# Designing an antibody Fv against a Methanothrix PqqD family protein

The target is a PqqD family protein from Methanothrix, or possibly one domain of it. Its binding site spans helices, a strand and nearby loops, mixing hydrophobic side chains with acidic ones.

Target sequence: MDTKETIHKCSNIKRRDTGSHLILFSLDTGMLLEFNFTAKFIWDICDGRTVEDIQALYAQEFEIGMDDAKSDVEDIIQILKTKGYVS

Starting Fv: VH: QVHLQQSGAELLRPGTSVKMSCKASGYSFTYYNMGWTKQRPGHGLEWIGDIIPYNGNTNYNEKFKGKATLTADKSSSTAYMQFSSLTSEDSAIYYCARADPKFFIIEPYDYWGQGTSVTVSS VL: DIILTQDELSNPVTSGESVSISCRSSKSAPLYGGYTSLNWFLQRPGQSPQLLIYLASYRFSGVSDRFSGSGSGTDFTLEISRVKAEDVGVYYCQQTLSGLSTFGGGTKLEIK

Predicted complex (target, then binder):
């Protein structure tokens, strides 16, 4: 994944926050995805940011090493791309 | 290295309560979820609930609501489980285990504590 | 509520043979972020459980390639090839639905 790539939220996403986790429904794909606190954080900060910036913010927020943050953020973003939530 | 150190064995009377601990080391305590299980002698594993130390949110097996209380102390990297109104049915080994948060709501418990033995006798 | 059913093995297993352990869910396992919510654990006598397989088919770090997981929907299988004495214990499947976890009843593996 190109870490200088800028992430954009897809349109037509319906959001529901249950308090414990986030639910996103894509009107384009018909898919419903439940987000835990880490994926929710990425969703809330990702629009208009590079993967590299998202990785840095993630590492700071969760107080983890940068190598772990890079790996975890890439995995989560790849799922969001594949499932039609970001581009 | 990831390590979960649980508090020592407890011998308790019916009707009392107990608070056991699970001290985490070798990883970011607030980033990983912490789950708790019960295992009675000769029985299988029974999920009690979990806690997210990052925000304090909990989920409980309905069977244990009002019975178990899960808390976490970020400053000491320690998770706690308190059981109330003890009976002989609470005699078991209790395990804590951490779960990788990147798999959304799925909780693959990758590292387990050694267990806390609780014996409730009259 | 999800119920995970694990069958008993009918006979002790001969060392070096392969064994299949089943786990059946009362409801189709939902996908969370494209992952199947099914994990496998081994508990050796006198020890804490240890993770073997997560997300139905992924081996946890350090787990022998003699262990493999498969399945989807309601039917899941753990395969153990070339069974060794160290494989003796109880195998549990686990599933999470909407933040709530459930363990199967366990399947005891014995070697004759």
């Amino acid at each position: 994944m190109d870490t200088k790539e800028t992430i954009h939220k897809c349109s037509n996403i319906k959001r529901r926050d249950t308090g414990s986790h986030l639910i996103l429904f894509s009107l384009d794909t018909g898919m419903l995805l439940e987000f835990n606190f880490t994926a929710k954080f990425i969703w809330d900060i990702c629009d208009g940011r590079t993967v590299e910036d998202i990785q840095a913010l993630y590492a700071q927020e969760f107080e983890i090493g940068m190598d772990d943050a890079k790996s975890d953020v890439e995995d989560i973003i790849q799922i969001l791309k594949t499932k039609g939530y970001v581009s | 290295q990831v390590h979960l150190q649980q508090s020592g064995a407890e011998l308790l009377r019916p009707g009392t309560s107990v608070k056991m601990s699970c001290k985490a080391s070798g990883y970011s305590f607030t980033y990983y979820n912490m789950g708790w299980t019960k295992q009675r002698p000769g029985h299988g594993l029974e999920w009690i609930g979990d806690i997210i130390p990052y925000n304090g949110n909990t989920n409980y097996n309905e069977k244990f609501k009002g019975k178990a209380t899960l808390t976490a102390d970020k400053s000491s990297s320690t998770a706690y489980m308190q059981f109330s109104s003890l009976t002989s049915e609470d005699s078991a080994i209790y395990y804590c285990a951490r779960a990788d948060p990147k798999f959304f709501i799925i909780e693959p418990y990758d590292y387990w504590g050694q267990g806390t033995s609780v014996t409730v006798s009259s | 509520d999800i119920i995970l059913t694990q069958d008993e093995l009918s006979n002790p297993v001969t060392s070096g043979e392969s064994v299949s352990i089943s786990c059946r869910s009362s409801k189709s396992a939902p996908l969370y972020g494209g992952y199947t919510s099914l994990n496998w654990f081994l508990q050796r006598p006198g020890q804490s459980p240890q993770l073997l397989i997560y997300l139905a088919s992924y081996r946890f770090s350090g787990v022998s390639d003699r262990f493999s997981g498969s399945g989807s929907g309601t039917d899941f299988t753990l395969e153990i090839s070339r069974v060794k004495a160290e494989d003796v214990g109880v195998y549990y499947c686990q599933q999470t639905l909407s933040g709530l976890s459930t363990f199967g009843g366990g399947t005891k593996l014995e070697i004759k």

All structures and outcomes here are computed, and none has been tested experimentally. Binder residues are marked VH or VL and numbered sequentially along each chain, not by an antibody scheme; unmarked residues are the target's. Each variant is built on and compared with the current lead, initially the starting Fv.

## VH Ser28 to Phe and VL Tyr35 to Glu

What happens when both CDR1 loops change? The pair is predicted to destabilize the complex and is dropped. VH Ser28 hydrogen-bonded to the Phe62 backbone, and VL Tyr35 lay against Ile79. The variant cannot be placed reliably on the target, so neither replacement can be singled out.

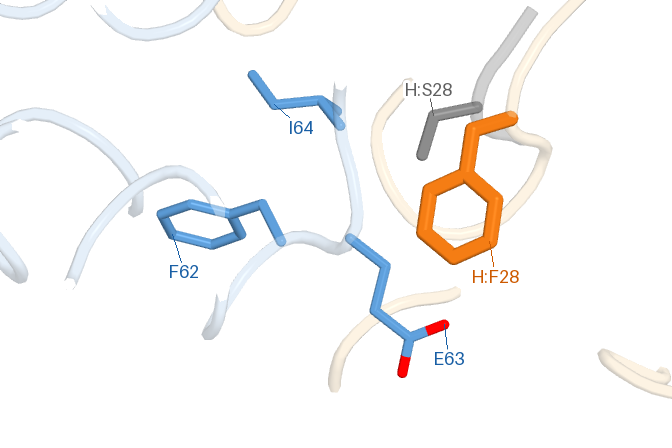
VH Ser28 to Phe near Phe62, Glu63 and Ile64, with the old side chain gray, the new one orange and target residues blue. Only one of the repeated predictions is pictured each time, with dashes for its possible hydrogen bonds; the text goes by what most predictions agree on, which may be fewer bonds.

## VL Tyr35 to Leu

Can leucine stand in for this tyrosine? The replacement is predicted to be tolerated, leaving the lead unchanged. VL Leu35 keeps no consistent contact with the target, which suggests the ring's contact with Ile79 contributes little.

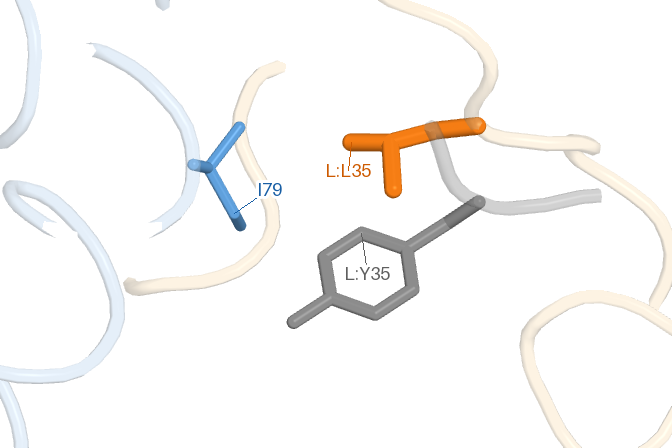
VL Tyr35 to Leu beside Ile79.

## VL Gly33 to Pro

What does proline do in CDR-L1? It is predicted to make no real difference and is not kept. The glycine grazed Leu33, Ile79 and Lys83, while proline only brushes Lys83. Stiffening the backbone here apparently costs little and adds little.

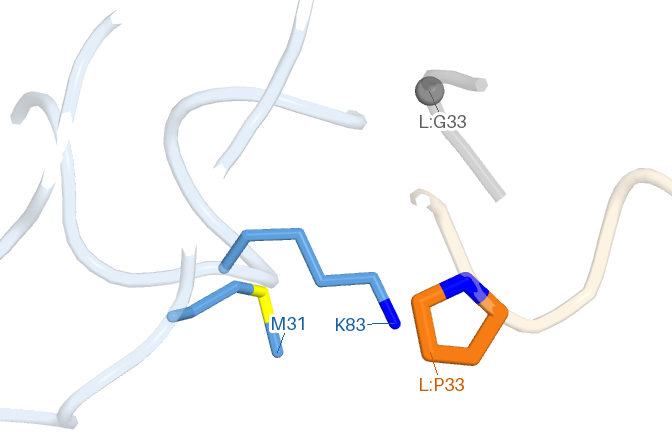
VL Gly33 to Pro with Met31 and Lys83, the old binder overlaid on the new pose.

## VH Tyr54 to Glu

How does an acid fare at this CDR-H2 position? It is predicted to be severely damaging and is discarded. The tyrosine rested against Phe37, Glu61 and Phe62 and hydrogen-bonded to Glu61; with glutamate, no dependable binding arrangement emerges. Losing the ring probably hurts, and Glu61 may also repel the new charge.

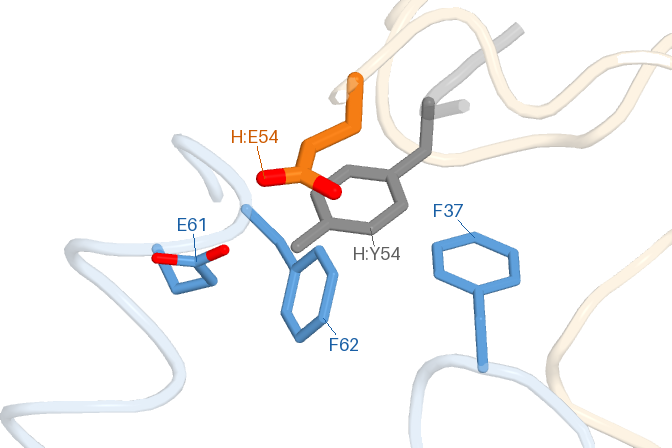
VH Tyr54 to Glu among Phe37, Glu61 and Phe62.

## VL Gly33 to Asn

What about an amide in place of this glycine? It is predicted to stabilize the complex, and the variant becomes the current lead. Where glycine only skimmed the surface, VL Asn33 lies against Leu33 and hydrogen-bonds to the Glu34 backbone, while its own backbone bonds to Lys83. These gains seem to outweigh the loss of VL Tyr35's contact with Ile79.

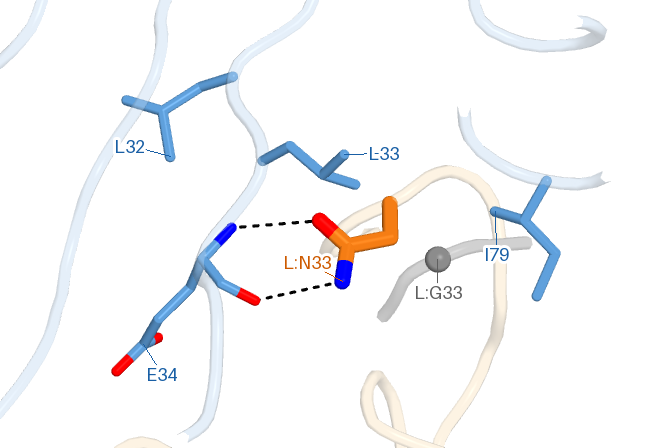
VL Gly33 to Asn with Leu32, Leu33, Glu34 and Ile79.

## VH Phe104 to Val

What follows from a smaller hydrophobic residue in CDR-H3? Valine is predicted to be damaging and is rejected. The phenylalanine reached Phe35, Asn36, Ala39 and Ile79, but valine retains only Phe35. It is probably too short to fill the space between strand and helices.

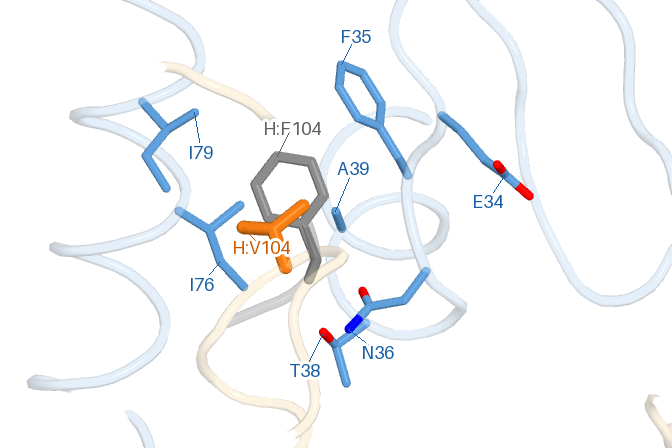
VH Phe104 to Val amid Glu34, Phe35, Asn36, Thr38, Ala39, Ile76 and Ile79.

## VL Gly34 to Asp

How does a negative charge in CDR-L1 behave? It is predicted to be neutral, so the glycine stays. VL Asp34 turns a glancing contact with Lys83 into a salt bridge. Such pairs often gain little at an interface's edge, where water competes for both charges.

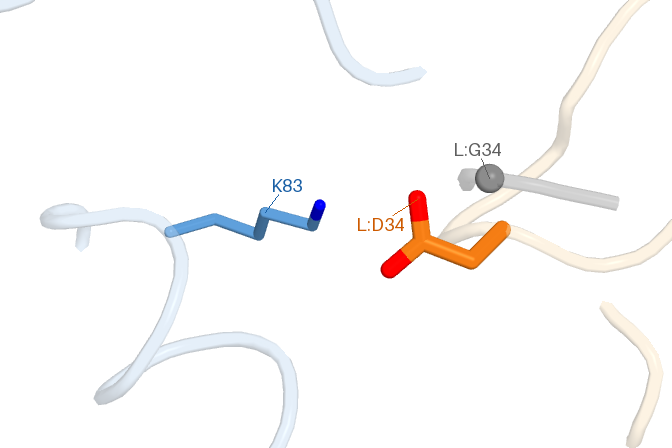
VL Gly34 to Asp beside Lys83, with the old binder superimposed on the new pose.

## VL Tyr32 to His and VL Tyr35 to Arg

What if both these tyrosines change? Together the replacements are predicted to destabilize the complex, and neither is kept. VL position 32 trades a faint contact with Glu34 for one with Lys83, and VL position 35 makes no lasting contact before or after. The binder shifts, and VH Ser28 loses a hydrogen bond to the Glu63 backbone, so the cost may arise far from either replacement.

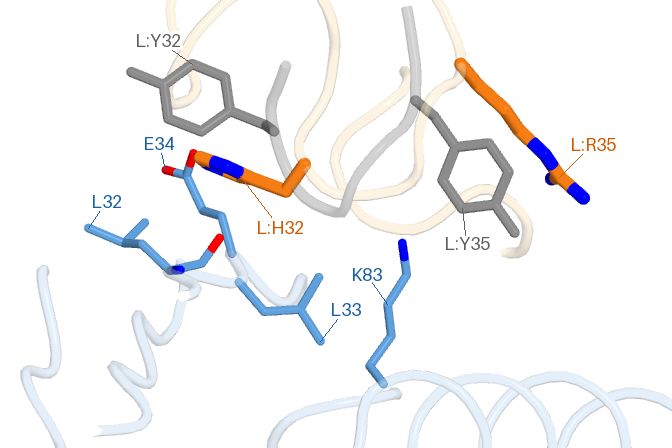
VL Tyr32 to His and VL Tyr35 to Arg with Leu32, Leu33, Glu34 and Lys83.

## VH Lys102 to Asn

What is the effect of removing this CDR-H3 charge? The prediction is a less stable complex, so the lysine remains. It lay against Asp72 and formed a salt bridge with it. The shorter, neutral asparagine finds no regular partner, apparently leaving that loss uncompensated.

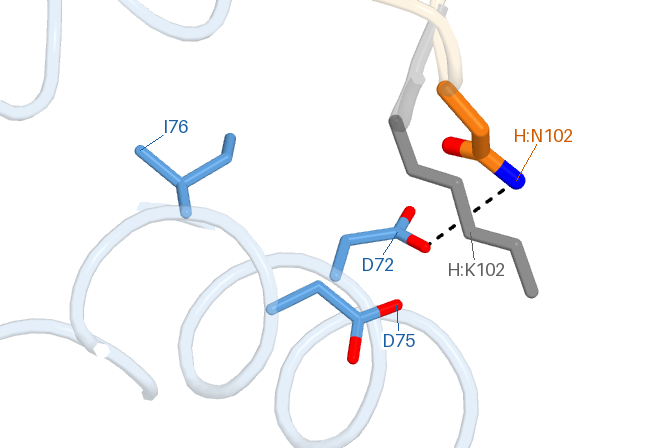
VH Lys102 to Asn near Asp72, Asp75 and Ile76.

## VH Phe104 to His

How does a polar ring compare with phenylalanine? Histidine is predicted to be tolerated but is not adopted. It exchanges the earlier packing for contact with Ile76 and backbone hydrogen bonds with Asn36. VH Ile52 gains contact with Ser20 and VH Asn57 with Gly19, while VH Pro101 leaves Phe37 and VH Lys102 leaves Asp72. Gains and losses seem to balance, and a ring may suit this space better than valine does.

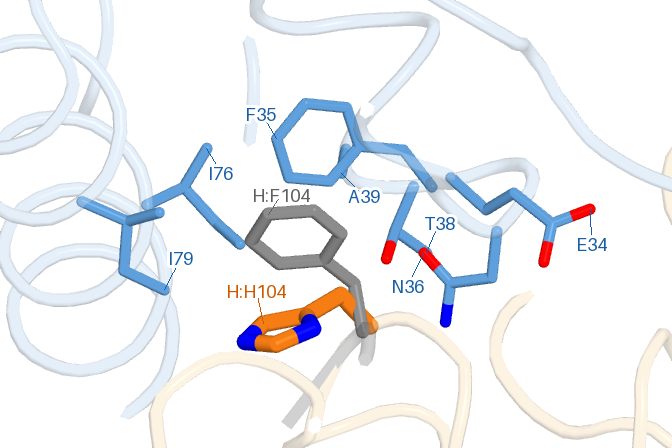
VH Phe104 to His amid Glu34, Phe35, Asn36, Thr38, Ala39, Ile76 and Ile79.

## VH Tyr54 to Met

Can a flexible hydrophobic chain take this ring's place? Methionine is predicted to destabilize the complex greatly and is set aside. Tyrosine met Phe37 and Phe62 and hydrogen-bonded to Glu61, whereas this variant yields no trustworthy placement. Since an uncharged residue also fares badly, the ring, the hydroxyl or both probably matter.

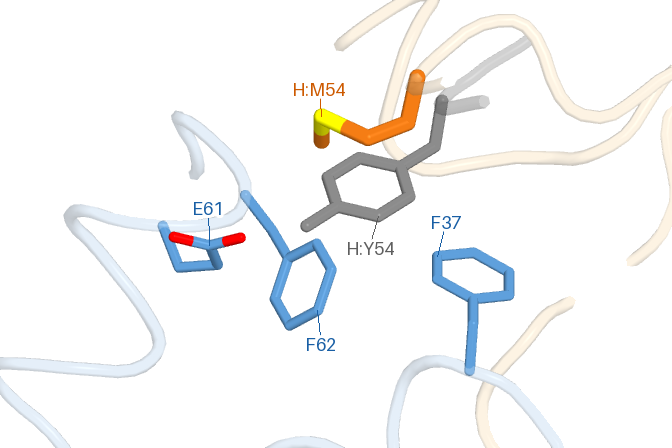
VH Tyr54 to Met with Phe37, Glu61 and Phe62.

## VH Pro101 to Lys

What comes of exchanging the CDR-H3 proline for lysine? The replacement is predicted to be advantageous and enters the current lead. Proline lay against Phe37 and Thr38, with backbone hydrogen bonds to Asn36 and Thr38; lysine keeps only the Thr38 packing. VH Tyr31 also loses its bond to Tyr58, and VH Lys102 its contact and salt bridge with Asp72. The contacts do not explain the gain, though added positive charge might suit this acidic surface.

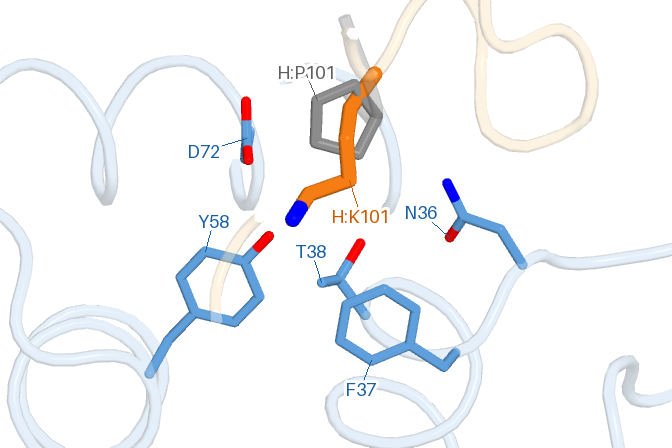
VH Pro101 to Lys with Asn36, Phe37, Thr38, Tyr58 and Asp72.

## VH Asn57 to Tyr

What does a larger side chain do here in CDR-H2? Tyrosine is predicted to stabilize the complex and is carried forward. Asparagine hydrogen-bonded to the Gly19 backbone, whereas the ring lies across Gly19 and Ser20. Glycine leaves the backbone exposed, which plausibly gives a flat ring a good resting place.

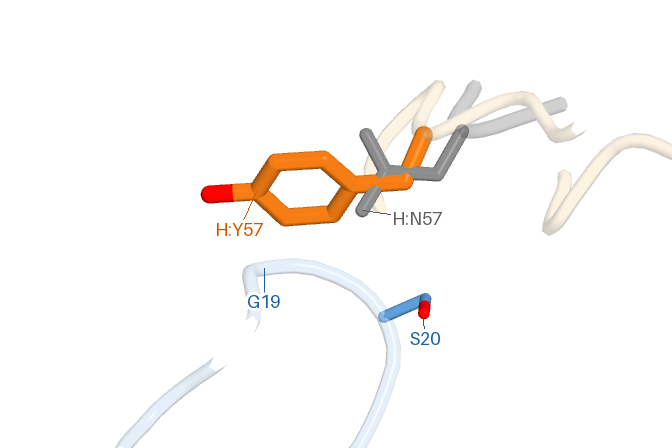
VH Asn57 to Tyr beside Gly19 and Ser20.

## VH Asn33 to Gln and VH Ile52 to Ser

How does the complex respond to this pair? The combination is predicted to be highly damaging, and the lead stands. VH Gln33 still meets Phe37, as the asparagine did. VH Ile52 pressed against Ser20 and Phe37, but serine hardly reaches Phe37. Lost hydrophobic cover is a likely cause, although the two replacements were not tried separately.

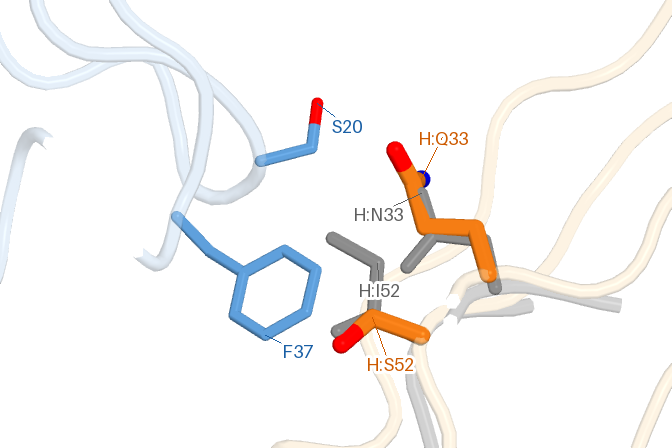
VH Asn33 to Gln and VH Ile52 to Ser with Ser20 and Phe37.

## VH Tyr31 to Asn

What if this CDR-H1 ring becomes a small amide? A large destabilization is predicted, so the tyrosine stays. It nestled among Thr38, Tyr58, Phe62 and Ile64 and hydrogen-bonded to Asp72. Asparagine only touches Phe62 and bonds to its backbone, while VH Ser28 loses its own bond there. The pocket is probably left underfilled.

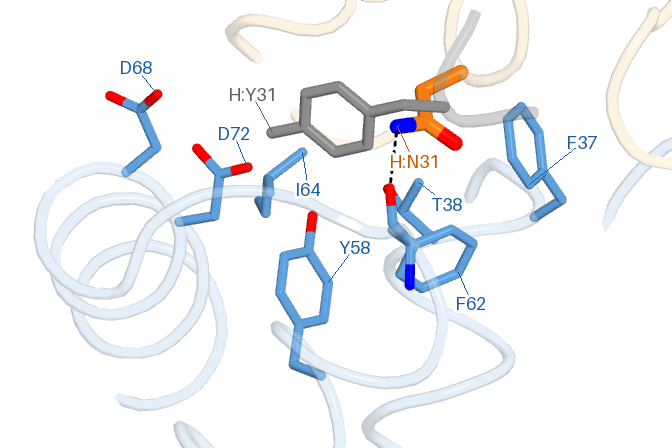
VH Tyr31 to Asn with Phe37, Thr38, Tyr58, Phe62, Ile64, Asp68 and Asp72.

## VH Ser28 to Lys and VH Tyr54 to Ile

How do lysine and isoleucine fare together? They are predicted to destabilize the complex sharply and are both dropped. VH Lys28 swaps serine's bond to the Phe62 backbone for packing against Glu63 and Ile64 and a salt bridge with Glu63. VH Ile54 keeps Phe37 and Phe62 but loses Glu61. New hydrogen bonds from VH Tyr31 to Tyr58, VH Asn59 to Ser20 and the VH Phe104 backbone to Asn36 do not compensate. Earlier variants point to the missing tyrosine, but the lysine may share responsibility.

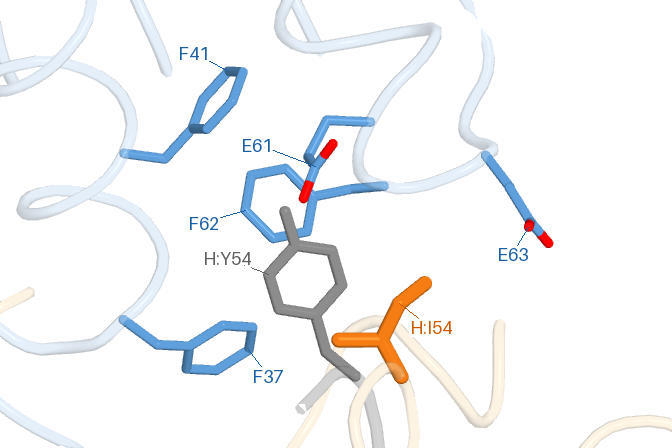
VH Tyr54 to Ile with Phe37, Phe41, Glu61, Phe62 and Glu63.

## VH Thr30 to Val and VL Tyr32 to Asn

What results from these replacements in the CDR1 loops? The pair is predicted to be advantageous, giving a new current lead. Threonine scarcely met Phe37 and Phe62, whereas the similarly shaped, nonpolar valine settles against Phe62 and Glu63. VL Asn32 only brushes Leu32 and Glu34, where tyrosine had packed against Glu34, and VH Asn59 gains a hydrogen bond to Ser20. The benefit cannot be assigned to either replacement alone.

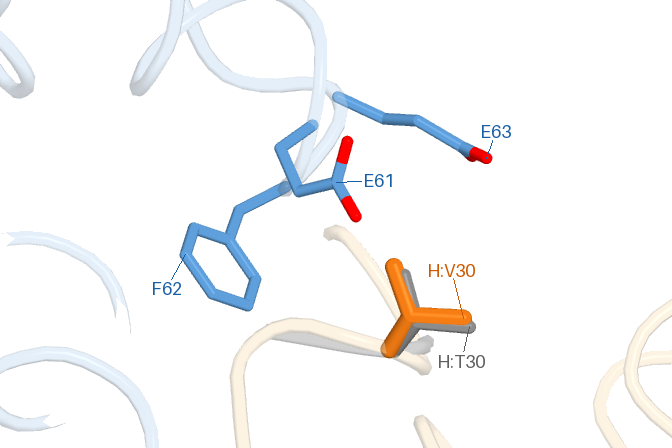
VH Thr30 to Val beside Glu61, Phe62 and Glu63.

## The resulting design

This last lead is the best overall, with a confidently modelled interface and a complex predicted to be far more stable than the starting one. It carries VH Thr30 to Val, VH Asn57 to Tyr, VH Pro101 to Lys, VL Tyr32 to Asn and VL Gly33 to Asn.

Final Fv: VH: QVHLQQSGAELLRPGTSVKMSCKASGYSFVYYNMGWTKQRPGHGLEWIGDIIPYNGYTNYNEKFKGKATLTADKSSSTAYMQFSSLTSEDSAIYYCARADKKFFIIEPYDYWGQGTSVTVSS VL: DIILTQDELSNPVTSGESVSISCRSSKSAPLNNGYTSLNWFLQRPGQSPQLLIYLASYRFSGVSDRFSGSGSGTDFTLEISRVKAEDVGVYYCQQTLSGLSTFGGGTKLEIK

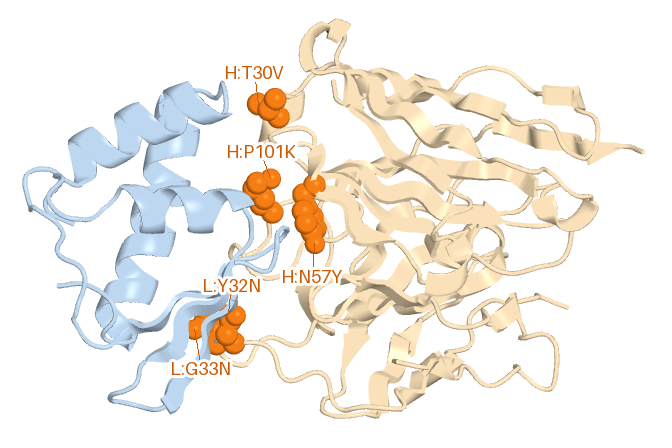
The whole final complex, with the target pale blue, the binder pale orange and side chains that differ from the start as orange spheres.

## What does this target want from a binder?

The predictions favor a VH-led interface with aromatic and hydrophobic cover around Phe37 and Phe62. VH Tyr31 and VH Tyr54 appear central, each combining ring packing with a hydrogen bond to an acid, Asp72 and Glu61 respectively. VH Ile52 and VH Val30 extend that cover, and VH Ser28 bonds to the backbone of Phe62 and Glu63.

They also favor tyrosine at VH 57 against Gly19 and Ser20, a ring at VH 104 near Asn36 and Ile76, and lysine at VH 101. Lysine is preferred to asparagine at VH 102, at least while it pairs with Asp72. Asparagine is favored at VL 33, although VL makes no firm contacts in the final model.

The predictions argue against replacing VH Tyr31 or VH Tyr54 with nonaromatic residues, shrinking VH Phe104 to valine, or combining serine at VH 52 with glutamine at VH 33. They also caution against assuming that a new salt bridge at the rim will strengthen binding.